The binder covers a patch of Eco47II restriction endonuclease where helices, strands and loops meet, presenting both nonpolar and charged side chains. It is a 65-residue minibinder that reaches this surface with two helices.

Target sequence: MNDNKYLTFITDEHLLYCISNLHSAYLKARSNVTKKNFYSNKVDTIKLTFDAKFNDIDEENLIQAEILRQIDKSFNNSIGTFHEQILGGIDGFEIGNLSGFDVKAADDTLFADIKNKHNTMNSSSAESLFQKLARYADNYKQAKCYWVQILAKGSFNERWTGEINGKEYSHSRVFKISGDQFYALLTGQEDALYQLYKVLPLAIENYLSSLNQQVASTKNSALDEIKSETIVSERSILDQITVENYGYYFGFDKL

Starting binder: SKERRMEFLLEVIELNARVLARMIRKYAESPAKGASDEERRGMLRLIKIRAGDLAKLIRAYRALL

Computed backbone of the complex, before any changes:
Amino acid sequence: MNDNKYLTFITDEHLLYCISNLHSAYLKARSNVTKKNFYSNKVDTIKLTFDAKFNDIDEENLIQAEILRQIDKSFNNSIGTFHEQILGGIDGFEIGNLSGFDVKAADDTLFADIKNKHNTMNSSSAESLFQKLARYADNYKQAKCYWVQILAKGSFNERWTGEINGKEYSHSRVFKISGDQFYALLTGQEDALYQLYKVLPLAIENYLSSLNQQVASTKNSALDEIKSETIVSERSILDQITVENYGYYFGFDKL
Amino acid sequence: SKERRMEFLLEVIELNARVLARMIRKYAESPAKGASDEERRGMLRLIKIRAGDLAKLIRAYRALL
Repeated sequence: MNDNKYLTFITDEHLLYCISNLHSAYLKARSNVTKKNFYSNKVDTIKLTFDAKFNDIDEENLIQAEILRQIDKSFNNSIGTFHEQILGGIDGFEIGNLSGFDVKAADDTLFADIKNKHNTMNSSSAESLFQKLARYADNYKQAKCYWVQILAKGSFNERWTGEINGKEYSHSRVFKISGDQFYALLTGQEDALYQLYKVLPLAIENYLSSLNQQVASTKNSALDEIKSETIVSERSILDQITVENYGYYFGFDKL
Repeated sequence: SKERRMEFLLEVIELNARVLARMIRKYAESPAKGASDEERRGMLRLIKIRAGDLAKLIRAYRALL
């Protein structure tokens, strides 16, 4: 009777589905790093020069790191969606897309907006979120409404009170909660987020192994295309990028 | 603090008791909705897990009294 291999609060099928969605987002982010898009991003070549010299990094490795940074920038938004999908697969809860929330209790006694990091909102966005949560708490008298910070600077579950955008805000059923306590709340397992952290490497490895022959290696050709241009132009890789990004600057026509 | 932990445990217990009740109702309704024996065994196993988790939470709360 060995049913689920990874977690007890969601099925293996659901966990692997969530991983597959994140992998698809990664592949899309990776495929969007083309030579054209790389040049259009207006890379800070002065900063790259400092990075290269301060870290003794050759140009090829430097550009590979920048490609990874651009992939990572596009990919980070998908991590929040992963948490929403995991939590929405717990019995009694669902993804709240139609309600305007990320996760809700099926019986309308809990509504949550999920942020992956605590510092992803400016004051205006925080005020709008508080007002949304307070409105729902007023409309659903038995509901608790949460601003969830998956990666917080502390572990907490407390009322969200204080000054936002120069105004004082408070509501008896509007809370802020750290990811570890939110996972514990929804699953009834105090260490649920830790359990997820511990099983992810194996679950990801098993997922990728099941796809090995289908997506074995998707090379990013942007670096190869840039290198090919440097052979003809006789520029360094960094100079080639610099001329493409800032060739119109006074003096840069000499590259 | 002890008071914060007791408040948190009561919150989790209350929510998880409602979830467990919903799971039991879903299980009770499943024959009428054509659920297979395998599906029903899966539902019962999940109910047992959730009930065990709830019992652990109640024991943790009692230890703080």

Binder helix 1 lies across target F93 and L185, with salt bridges to D107, K144, E158 and E190. Helix 2 meets target T8, D91 and the stretch from L186 to Q189. All structures and outcomes here are computed predictions, not measurements. Each mutant carries substitutions in the working design, the best binder so far.

## Positions 16 and 45

How does a mutant with N to M at position 16 and R to E at position 45 compare with the starting binder?

Prediction: It binds far more weakly. Binder N16 grazes target L185, T187 and G188, while binder R45 grazes target M1. The mutant cannot be placed reliably, and neither substitution can be blamed alone.

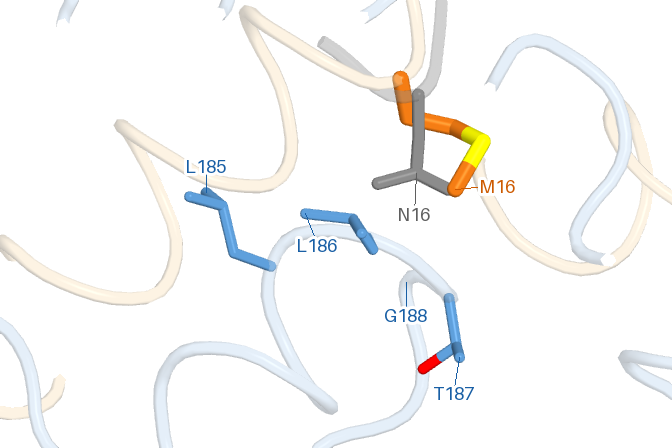
N to M at position 16 near target L185, L186, T187 and G188, with the old side chain gray, the new orange and target residues blue. In every panel, a dashed line is a polar contact in that particular model; a bond that most other predictions lack is treated as absent in the text.

## Position 8

What happens to affinity with F to W at position 8?

Prediction: It rises. Binder F8 rests against target Q181. Tryptophan, with its larger ring and NH donor, hydrogen-bonds to Q181 and reaches target A184 and E190, which probably explains the gain. This mutant becomes the working design.

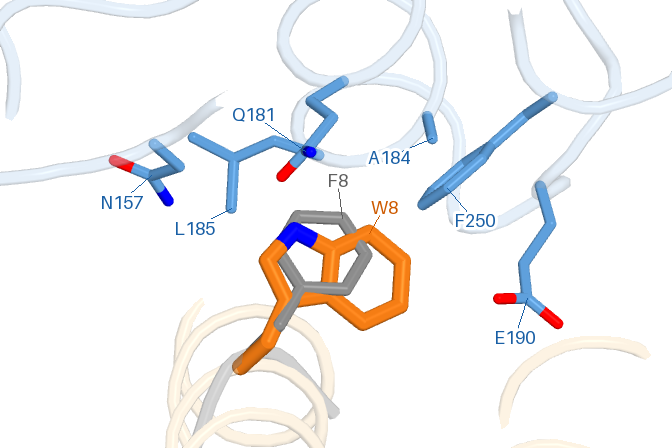
F to W at position 8, near target Q181, A184 and E190.

## Position 11

Where does E to L at position 11 land relative to the working design?

Prediction: On par. Binder E11 forms a salt bridge with target K144 and hydrogen bonds with Y146 and N157. Leucine gives these up but lies against target K144 and L185, so nonpolar contact may compensate. E11 stays.

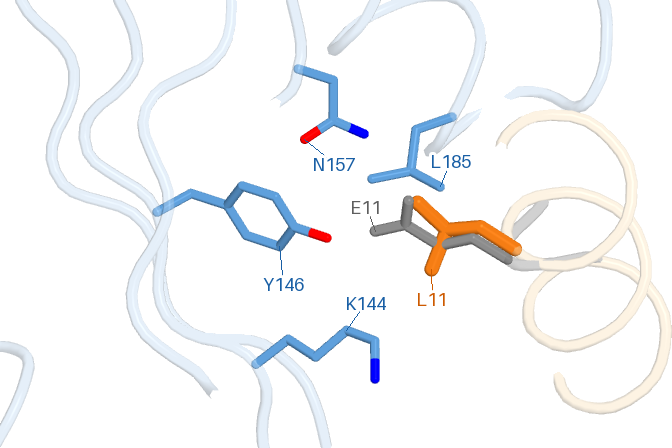
E to L at position 11, near target K144, Y146, N157 and L185.

## Positions 8 and 42

Is binding better or worse with W to Y at position 8 and G to S at position 42?

Prediction: Worse. Tyrosine keeps contact with target E190 but loses A184 and the Q181 hydrogen bond. Binder position 42 makes no lasting contact either way, so losing tryptophan is the likelier cause, though it is not tested alone.

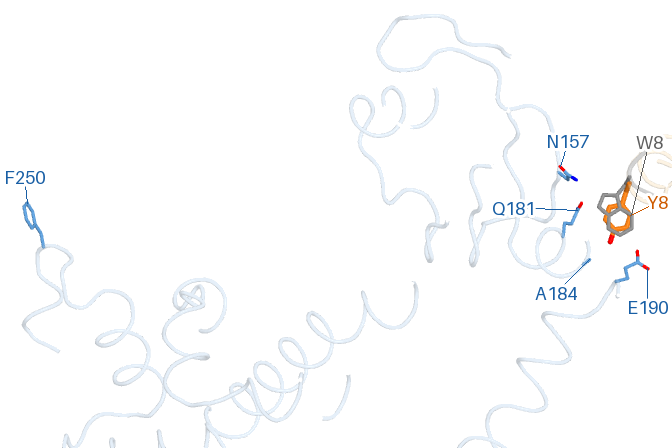
W to Y at position 8, near target Q181, A184 and E190.

## Positions 46 and 50

How does affinity respond to L to Y at position 46 with R to E at position 50?

Prediction: It falls steeply. Binder L46 lightly touches target T8 and D91, and binder R50 skims target I90, D91, L186 and T187. The mutant has no dependable binding arrangement. Glutamate might repel D91, or tyrosine might fit poorly, but the effects cannot be separated.

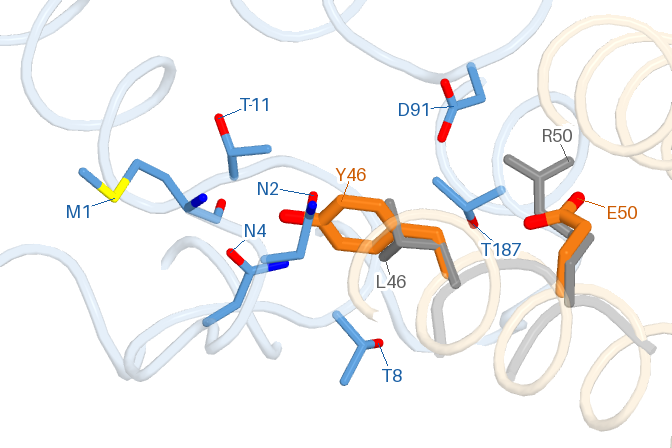
L to Y at position 46 and R to E at position 50, overlaid on the earlier design's pose near target T8, D91 and T187.

## Position 6

Where does M to K at position 6 rank?

Prediction: Level with the working design. Neither side chain at this helix 1 position engages the target steadily, which probably explains why the added charge matters little. M6 stays.

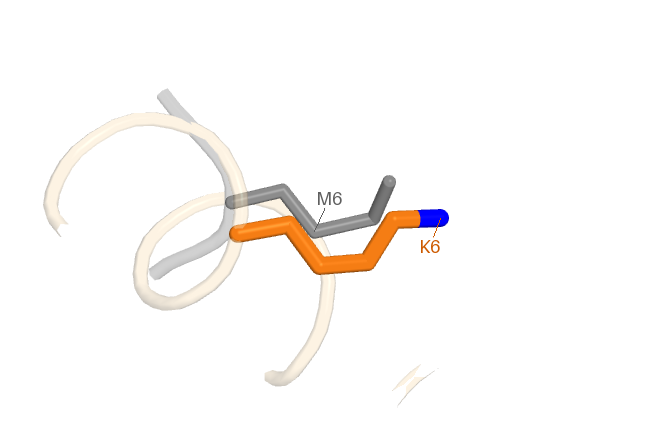
M to K at position 6, with no target residue close enough to draw.

## Position 12

Would a mutant with V to Q at position 12 bind better or worse?

Prediction: Much worse. Binder V12 sits against target L185, and the mutant's placement is uncertain. A longer, polar side chain probably suits this nonpolar contact poorly, since burying an amide without hydrogen-bond partners is costly.

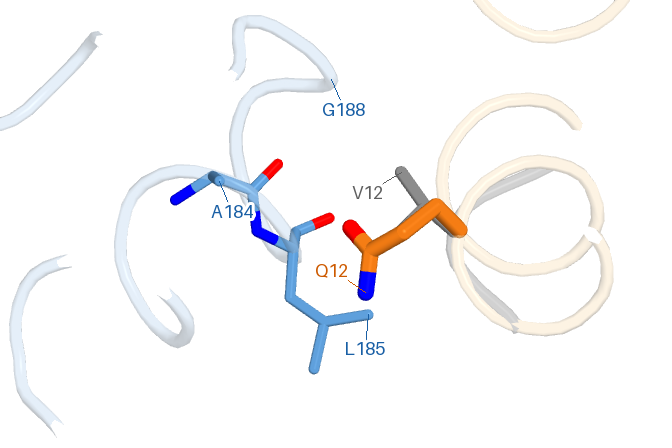
V to Q at position 12, overlaid on the earlier design's pose near target A184, L185 and G188.

## Positions 22 and 53

What do R to Q at position 22 and D to S at position 53 do to affinity?

Prediction: They raise it. Binder position 22 trades contact with target A106 for a hydrogen bond to D107. Serine at 53 loses the hydrogen bond to target Q189, only brushing that loop. Elsewhere, binder R50 gains a hydrogen bond to the target L186 backbone, and binder E38 meets target M1. Neither substitution earns sole credit, and both enter the working design.

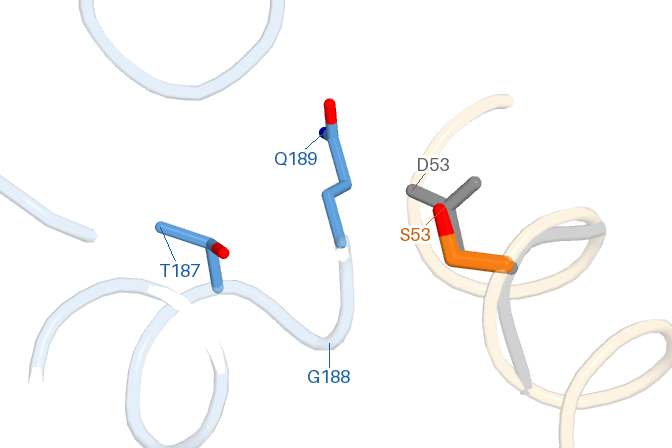
D to S at position 53, near target T187, G188 and Q189.

## Position 11 again

Does E to K at position 11 land above or below the working design?

Prediction: Far below. The salt bridge to target K144 and hydrogen bonds to Y146 and N157 give way to glancing contacts, and binder E38 leaves target M1. Leucine loses the same bonds harmlessly, so repulsion between the new lysine and K144 is the likely problem.

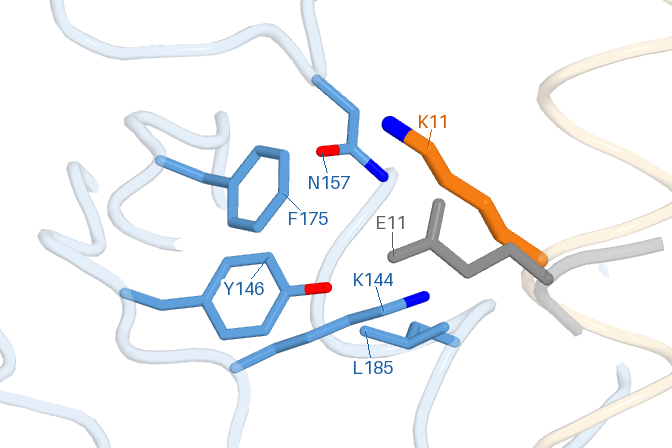
E to K at position 11, near target K144, Y146, N157, F175 and L185.

## Position 18

Does R to L at position 18 help or hurt binding?

Prediction: Binding drops sharply. Binder R18 forms a salt bridge with target D107 and a hydrogen bond with T109. Leucine, shorter and uncharged, holds no steady contact, suggesting that this loop needs arginine's reach and polar tip.

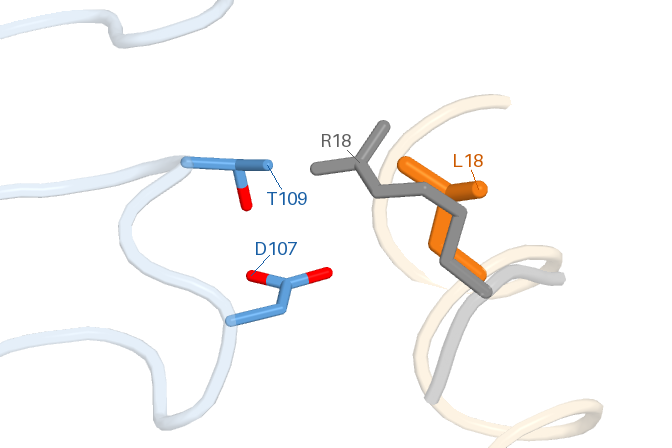
R to L at position 18, near target D107 and T109.

## Position 38

What happens to affinity with E to D at position 38?

Prediction: It holds steady. Binder E38 touches target M1 but sits near the like charge of target D3. The shorter aspartate disengages, perhaps shedding a small benefit and a small penalty together. E38 stays.

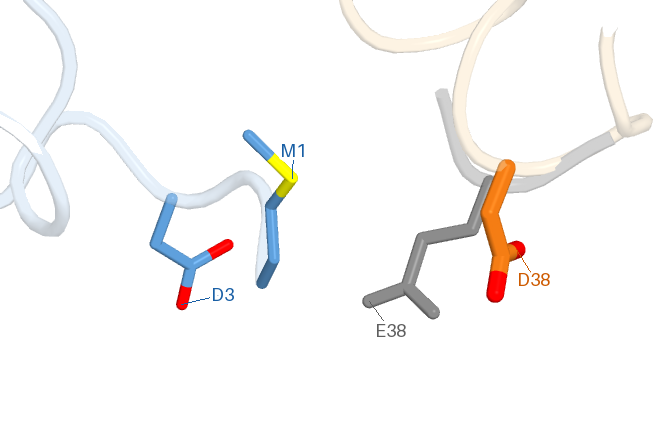
E to D at position 38, near target M1 and D3.

## Positions 15 and 19

Where does a mutant with L to W at position 15 and V to R at position 19 land?

Prediction: Far below the working design. Binder L15 nestles against target F93 and L185, and binder V19 against target G92 and F93. No reliable complex emerges for the mutant. Extra bulk, buried charge or both could disrupt this nonpolar patch.

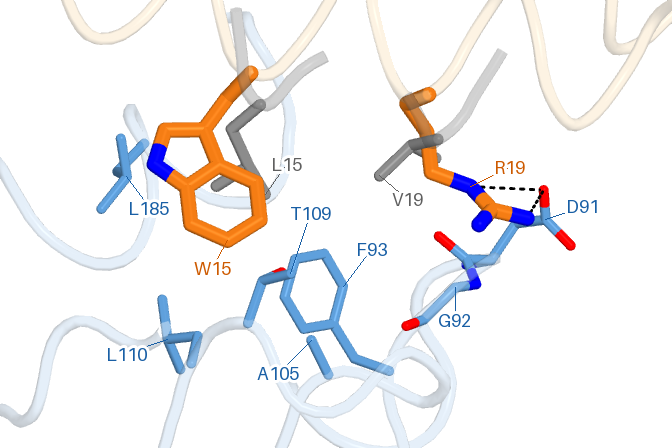
L to W at position 15 and V to R at position 19, near target G92, F93 and L185.

## Position 11 revisited

Is binding better or worse with E to Y at position 11?

Prediction: About the same. Like leucine, tyrosine replaces glutamate's polar bonds with packing against target K144 and L185. Binder K26, R45 and R50 gain contacts with target D91, N4 and T187 respectively, while binder W8 loses its hydrogen bond to target Q181. These shifts may cancel, and E11 stays.

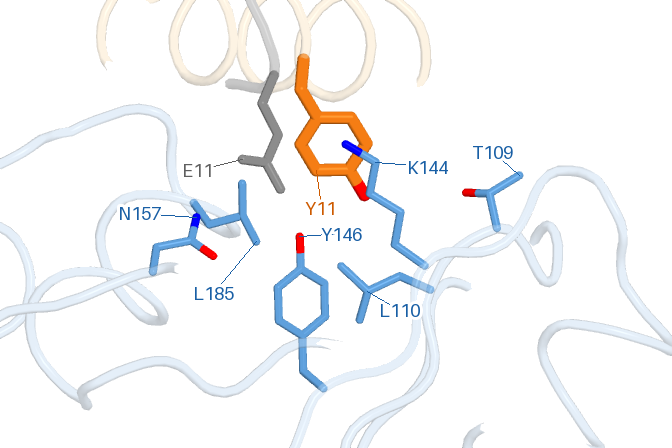
E to Y at position 11, near target K144, Y146, N157 and L185.

## Position 5

How does affinity respond to R to H at position 5?

Prediction: It falls a long way. Binder R5 forms a salt bridge with target E190, which histidine scarcely reaches. Being shorter and mostly neutral, histidine probably cannot replace that charge pairing.

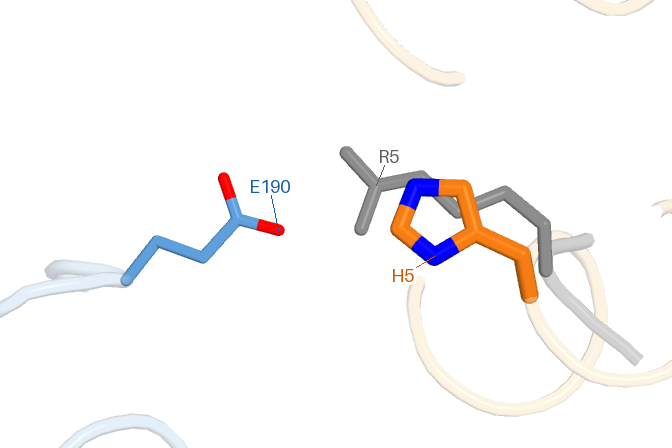
R to H at position 5, near target E190.

## Position 38 again

How does E to L at position 38 compare with the working design?

Prediction: On par. Leucine removes the charge near target D3 and loses contact with M1, while binder K26 gains a salt bridge to target D91. Position 38 appears to contribute little, and the substitution is not kept.

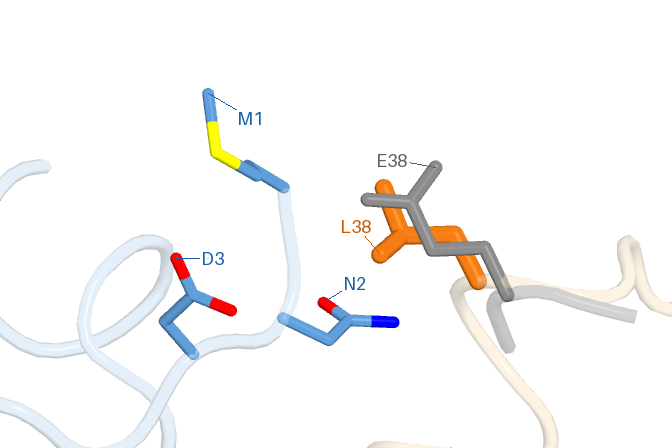
E to L at position 38, near target M1, N2 and D3.

## Position 46

Would L to R at position 46 give better or worse binding?

Prediction: Far better. Binder L46 only skims target N4, T8 and D91. Arginine lies against target T11 and forms a salt bridge with D91, although binder E38 loses target M1. A long, positive side chain apparently exploits an acidic partner that leucine cannot. This mutant becomes the working design.

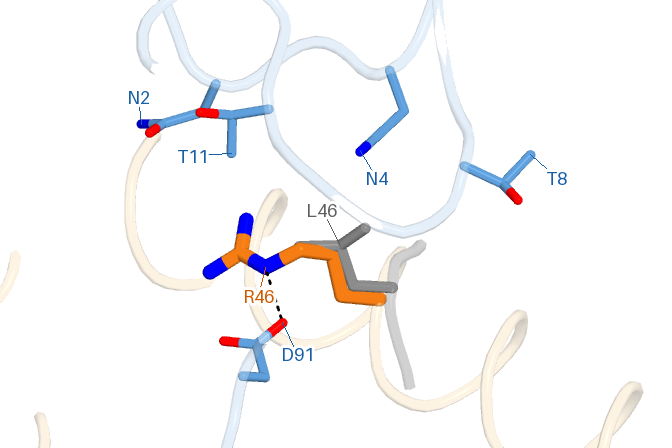
L to R at position 46, near target N4, T8, T11 and D91.

## Position 19

What does V to S at position 19 do to affinity?

Prediction: It falls sharply. Binder V19 presses against target F93, whereas the small, polar serine only grazes D91, G92 and F93. Binder R50 also loses its hold on target L186 and T187, suggesting that weaker packing on helix 1 unsettles helix 2. V19 stays.

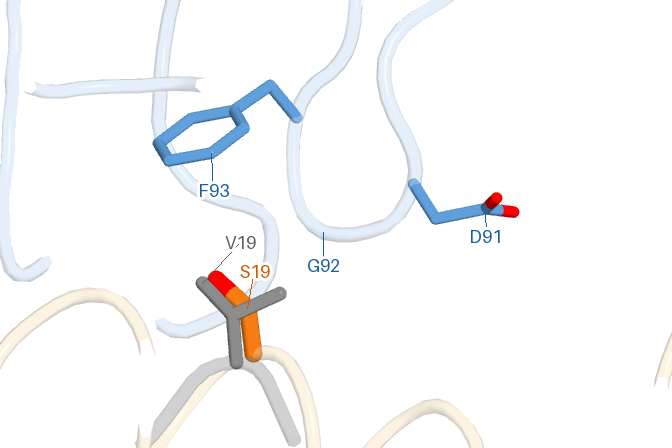
V to S at position 19, near target D91, G92 and F93.

## What the target wants

The best design combines F to W at position 8, R to Q at position 22, L to R at position 46 and D to S at position 53. It is predicted to bind far better than the start, with a confidently modelled interface.

Final binder: SKERRMEWLLEVIELNARVLAQMIRKYAESPAKGASDEERRGMLRRIKIRAGSLAKLIRAYRALL

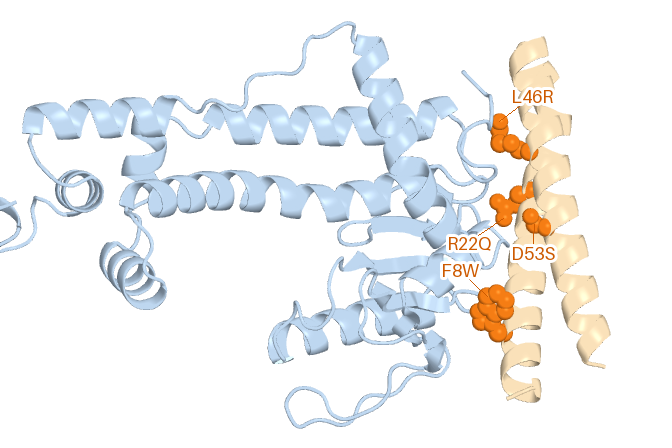
The final complex, with the target pale blue, the binder pale orange and side chains that differ from the start as orange spheres.

The predictions favor a nonpolar stripe of binder V12, L15 and V19 over target F93 and L185, extended by binder W8 beside target Q181 and A184. Around it, they favor long, positive side chains facing target acids: binder R5 with E190, R18 with D107 and R46 with D91. Binder Q22 and S53 are supported only as a pair, and R50 hydrogen-bonds to the target backbone but is never tested alone.

Binder positions 6 and 38 tolerate the substitutions tried, and position 11 accepts glutamate, leucine or tyrosine. The predictions argue against a positive charge facing target K144, polar residues in the nonpolar stripe, and shorter, neutral replacements for binder R5 or R18.